Ranking minibinder variants against bacterial ribosome-binding factor A

The target is bacterial ribosome-binding factor A: MSHHRQQRVASLIKKLVSELLQKEIKDPRIGFVSVTDVEVSGDLRHAKVFVSILDGDKEETMEALQSAEGFVRTEIGNEIRLRHTPEVIFRYDDSIEKGARIFEILEDINQDETDEE

The starting minibinder is: DLMEELRAKMDNLMVEIQQAAISDDDKIFLRNLVQQMKDWYMLKMQEAADSGKGEAEVLAIWENLYRRGNKSMQKVRNIVKKLEQ

Modelled complex:
């Protein structure tokens, strides 16, 4: 029972946060950010929002996102009917980089071949 | 103008992804990513145009976004090339 509720809440938060990042958060330090996943705790008290940053400085963008966690939590409370609004935590997600990281590993192998001769 | 040039480049990149020798799942993922990028850059350029800022300041913002958009597109192209290998 709680798995369906967690999944449904996570999907709603993902959609809402994606819209907020595109439309409402105006911090110039935030470049293009994609929400890749949302994990909601079993008690629905915490929501980890995973993001990938394709444009902008990673550190500055994450700092700006972290400063916006309160605003995002408020918007979740306004838009999604929950008895307790989850605390929001932004986390960097390297899943897109994992694709590129796999190819970086392959490139490292190629470079090792050059070193081996 | 810079907005229309960037839009056209992003549309072309989505065509390039569709034609690439990569899996259908990767095509769907990367095209969706580029569509989100396009929507974001177009929104930011439009917001600058609507901001009430002077023309020189708007142009400077557009030039910055254009340059960053080209860099982001190149990252996607590099990913596509690696996936094709």

Nothing here was measured; all structures and outcomes are computed predictions.

Candidate 1. As a result of S72Q/L83Y, predicted affinity drops. On binder helix 3, S72 only grazes target L54 and D55, and L83 has no steady contact. Both swaps add bulk and might crowd the target, but the variant has no reliable pose and neither can be blamed alone.

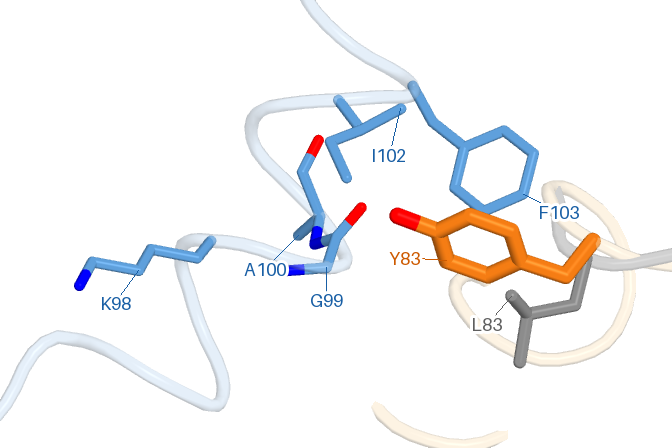
L83Y overlaid on the earlier pose near target G99, I102 and F103, with the old side chain gray, the new one orange and target residues blue. Dashes in these pictures mark polar contacts in a single prediction; the description keeps to bonds found in a majority of the models.

Candidate 2. It would seem that Y41E leaves modelled affinity lower. Y41, on binder helix 2, lies against target D55 and hydrogen-bonds to it. Glutamate removes the ring and brings a negative charge toward another, which probably explains why no convincing complex forms.

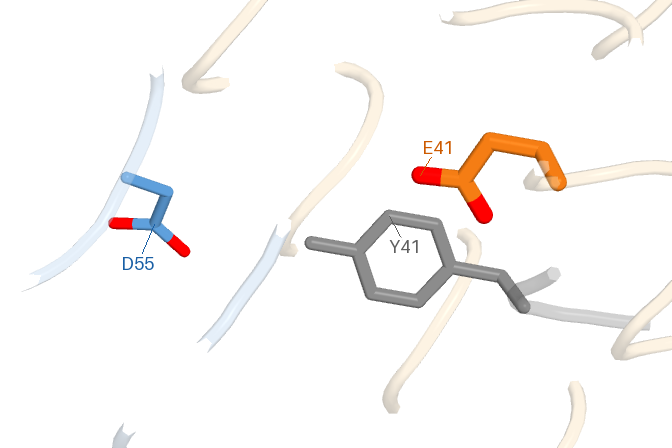
Y41E beside target D55.

Candidate 3. R68E/K82M is predicted to bind more loosely than the working design, still the starting sequence. On binder helix 3, R68 forms a salt bridge with target D55, while K82 has no regular partner. Charge reversal is the natural suspect, though the swaps come together and the new pose is uncertain.

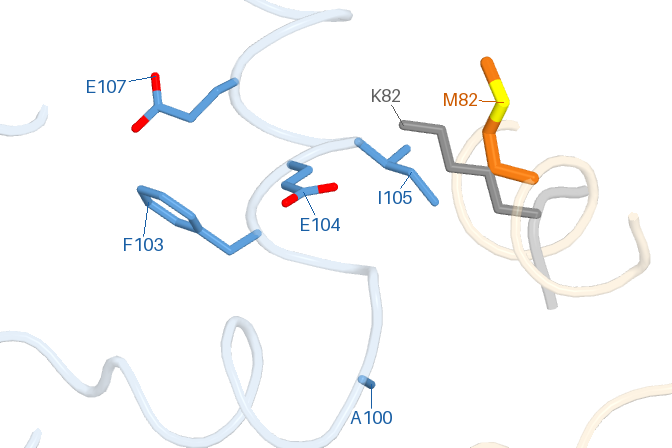
K82M with target A100, F103, E104 and E107.

Candidate 4. When W40S is modelled, the complex is destabilized. The broad indole of W40, on binder helix 2, covers target Q22, G31 and F32. Serine is presumably too small to span that surface, and the variant finds no dependable placement.

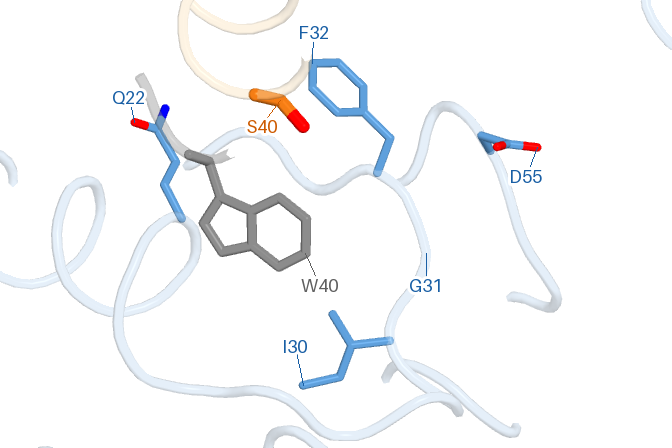
W40S with target Q22, G31 and F32.

Candidate 5. L33V/E47D costs predicted affinity. On binder helix 2, L33 nestles against target F32 and L54, and E47 pairs with target K26. Both swaps keep the chemistry but shorten the reach, so either contact could suffer; the new pose is too uncertain to say which.

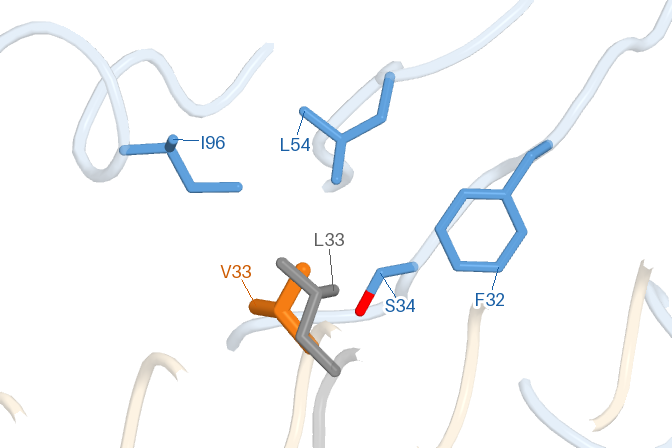
L33V with target F32, L54 and I96.

Candidate 6. L33A/L83K appears to leave computed affinity lower. Binder L83 has no lasting contact to lose, whereas alanine removes most of the side chain that meets target F32 and L54. Lost hydrophobic packing is plausible, but paired swaps and an unresolved pose leave it unproven.

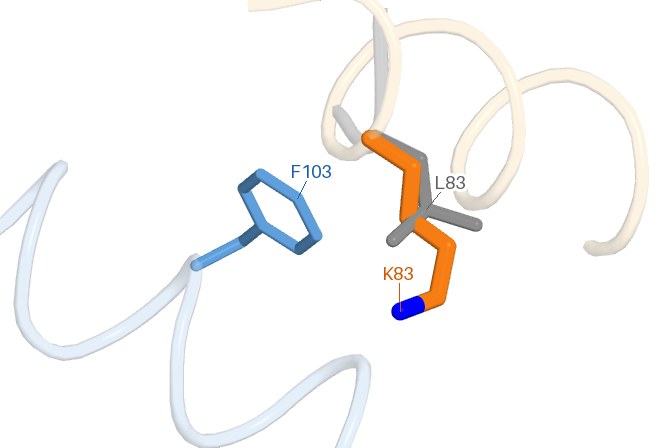
L83K overlaid on the earlier pose near target F103.

Candidate 7. M37V/K82I is expected to be a looser binder than the working design. M37, on binder helix 2, rests on target F32, while binder K82 makes no consistent contact. That points tentatively to position 37, although no trustworthy pose emerges.

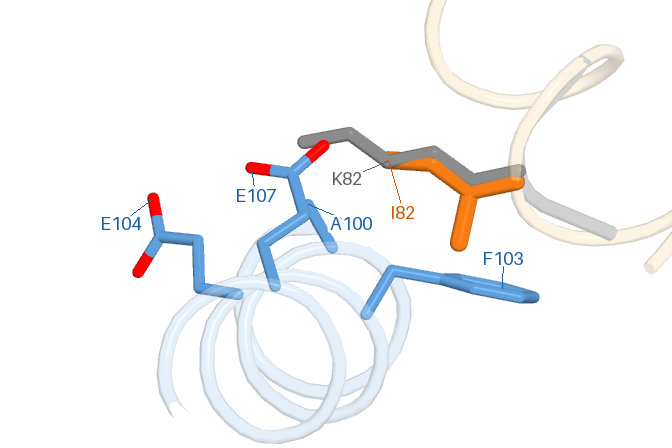
K82I overlaid on the earlier pose near target A100, F103 and E104.

Candidate 8. Modelling M37V alone destabilizes the complex, so this swap needs no help from K82I to do harm. The pose is again unresolved. Short, beta-branched valine probably cannot settle against target F32 as flexible methionine does.

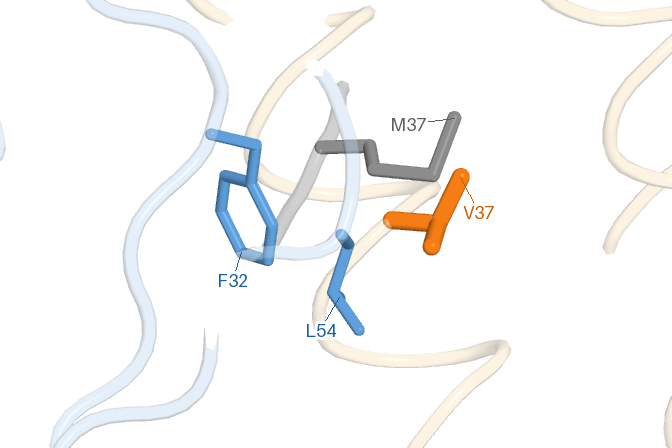
M37V with target F32 and L54.

Candidate 9. As a result of F29Y, predicted affinity rises sharply. This ring on binder helix 2 meets target I96 both before and after gaining its hydroxyl, but the binder shifts on the target. The new seating may be responsible, since the I96 contact alone does not explain the gain. This becomes the working design.

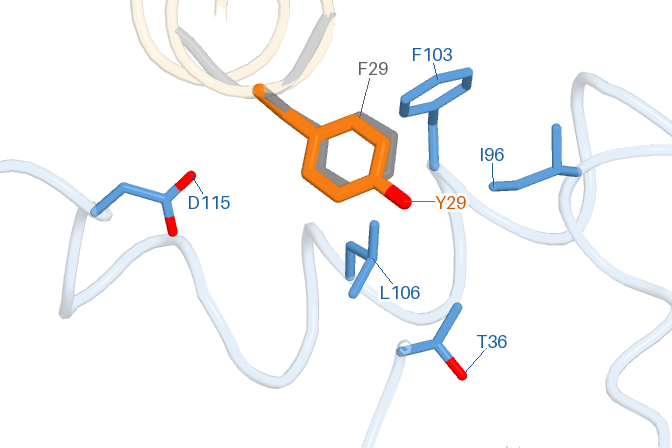
F29Y near target I96, F103 and L106, with the old binder overlaid on the new pose.

Candidate 10. K44R seems to leave modelled affinity higher. Either side chain, on binder helix 2, sits near the like charge of target K26, but arginine adds a hydrogen bond to the backbone of target Q22. Its longer reach and guanidinium group likely make that possible. K44R is carried forward with F29Y.

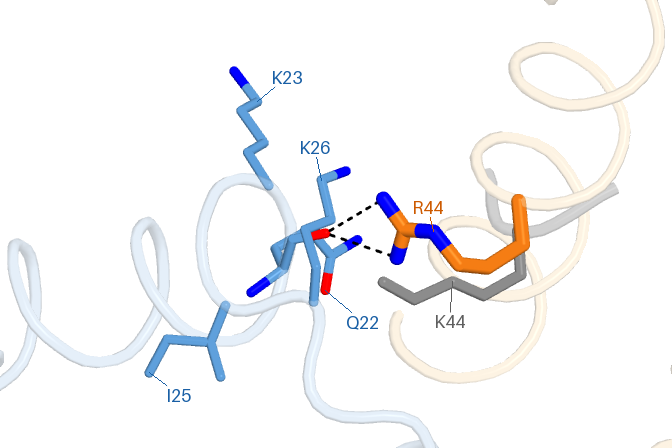
K44R with target Q22 and K26.

Candidate 11. W40H is predicted to bind far more loosely than the working design. Histidine is aromatic, but smaller and more polar than tryptophan, and it yields no credible pose. Together with W40S, this suggests that target Q22, G31 and F32 need a large, mostly nonpolar face over them.

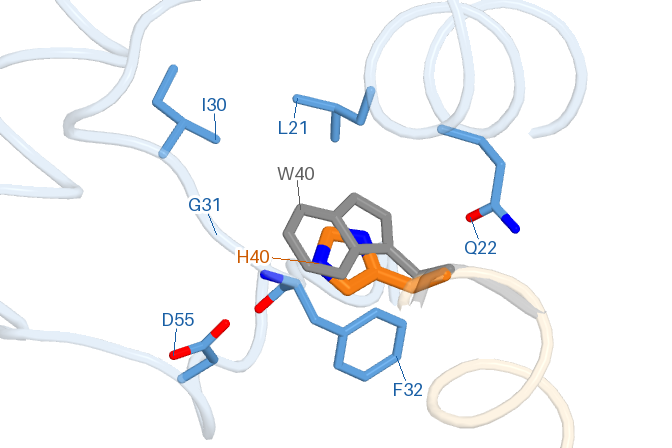
W40H overlaid on the earlier pose near target Q22, G31 and F32.

Candidate 12. When M37F is modelled, the complex is strongly destabilized. Phenylalanine keeps the contact with target F32 and also reaches target L54, yet binder S72 loses its hydrogen bond to the L54 backbone. The rigid ring may disturb the neighbouring fit, so extra contact need not help.

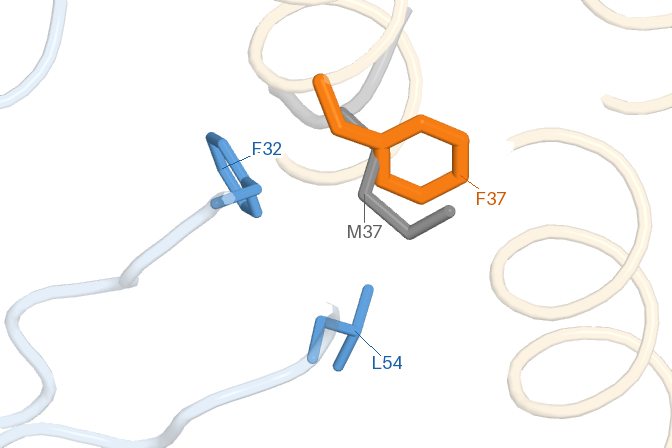
M37F with target F32 and L54.

Candidate 13. With M37I, a great deal of predicted affinity is lost. Isoleucine still touches target F32, but the binder moves. Its D26 gains salt bridges to target K98 and R101 and its Y29 meets K98, while its I79 leaves target I96. Given valine and phenylalanine too, position 37 seems to need an unbranched, flexible chain.

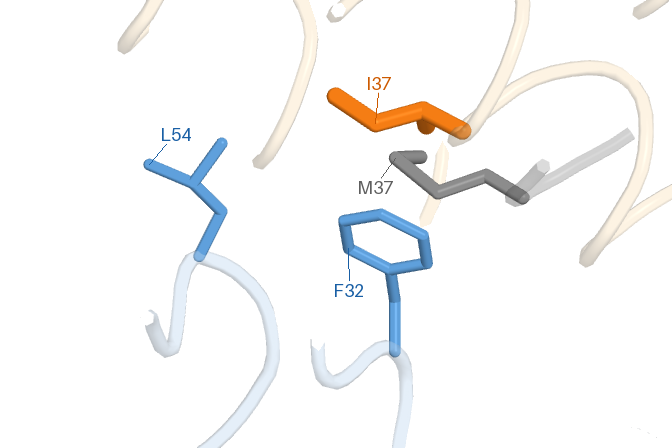
M37I with target F32 and L54.

Candidate 14. It would seem that Q36M leaves computed affinity about where it was. Both residues, on binder helix 2, lean on target F32, and the variant adds a backbone hydrogen bond to target Q22 without evident benefit. The glutamine amide looks dispensable, but the swap is not kept.

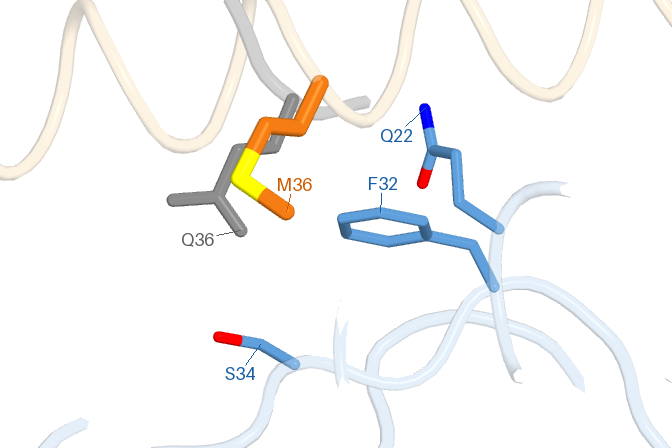
Q36M with target Q22, F32 and S34.

Candidate 15. Y41F/E55P is expected to bind more tightly than the working design. Binder F41 still lies against target D55 but gives up tyrosine's hydrogen bond. The binder's own position 55, in helix 3, has no steady target contact before or after. These contacts do not explain the gain, and neither swap can be credited alone. Both are kept.

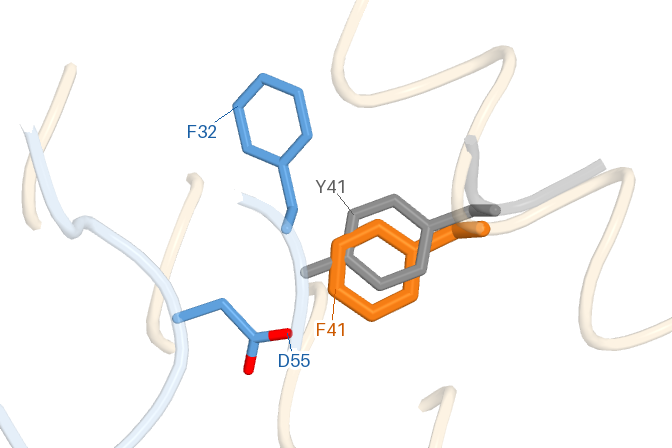
Y41F with target F32 and D55.

Candidate 16. When D26N is modelled, the complex is about as stable as before. D26, on binder helix 2, forms a salt bridge with target R101, touches target I102 and hydrogen-bonds to its backbone. Asparagine holds none of these steadily, suggesting that they add little net stability. The working design keeps D26.

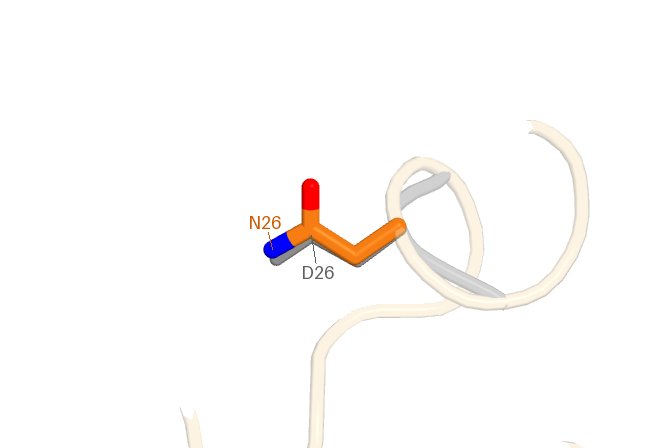
D26N with the old binder overlaid on the new pose and no target residue close enough to draw.

The best design overall is candidate 15, which carries F29Y/Y41F/K44R/E55P and is predicted to bind far better than the start: DLMEELRAKMDNLMVEIQQAAISDDDKIYLRNLVQQMKDWFMLRMQEAADSGKGPAEVLAIWENLYRRGNKSMQKVRNIVKKLEQ

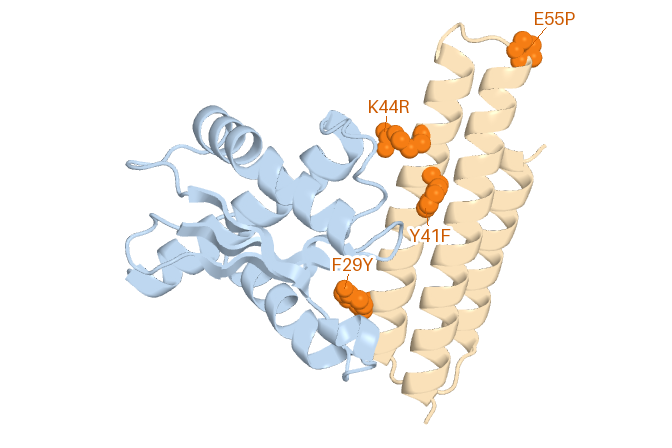
The final complex, with the target pale blue, the binder pale orange and side chains that differ from the start as orange spheres.

The predictions favor a hydrophobic face on binder helix 2 centred on target F32, with leucine at 33, flexible methionine at 37 and tryptophan at 40. They prefer tyrosine at 29, which in the final complex meets target I96, I102 and L106. Around that core, they favor an aromatic ring at 41 and arginine at 68 against target D55, plus arginine at 44 reaching the backbone of target Q22. The best design also pairs binder E47 with target K26 and hydrogen-bonds binder S72 and K75 to the backbone of target L54, though no candidate isolates those contacts.

Binder positions 26 and 36 tolerate the swaps tried. The predictions argue against shrinking W40, putting a beta-branched or aromatic residue at 37, placing acidic side chains opposite target D55 and, less certainly, shortening L33.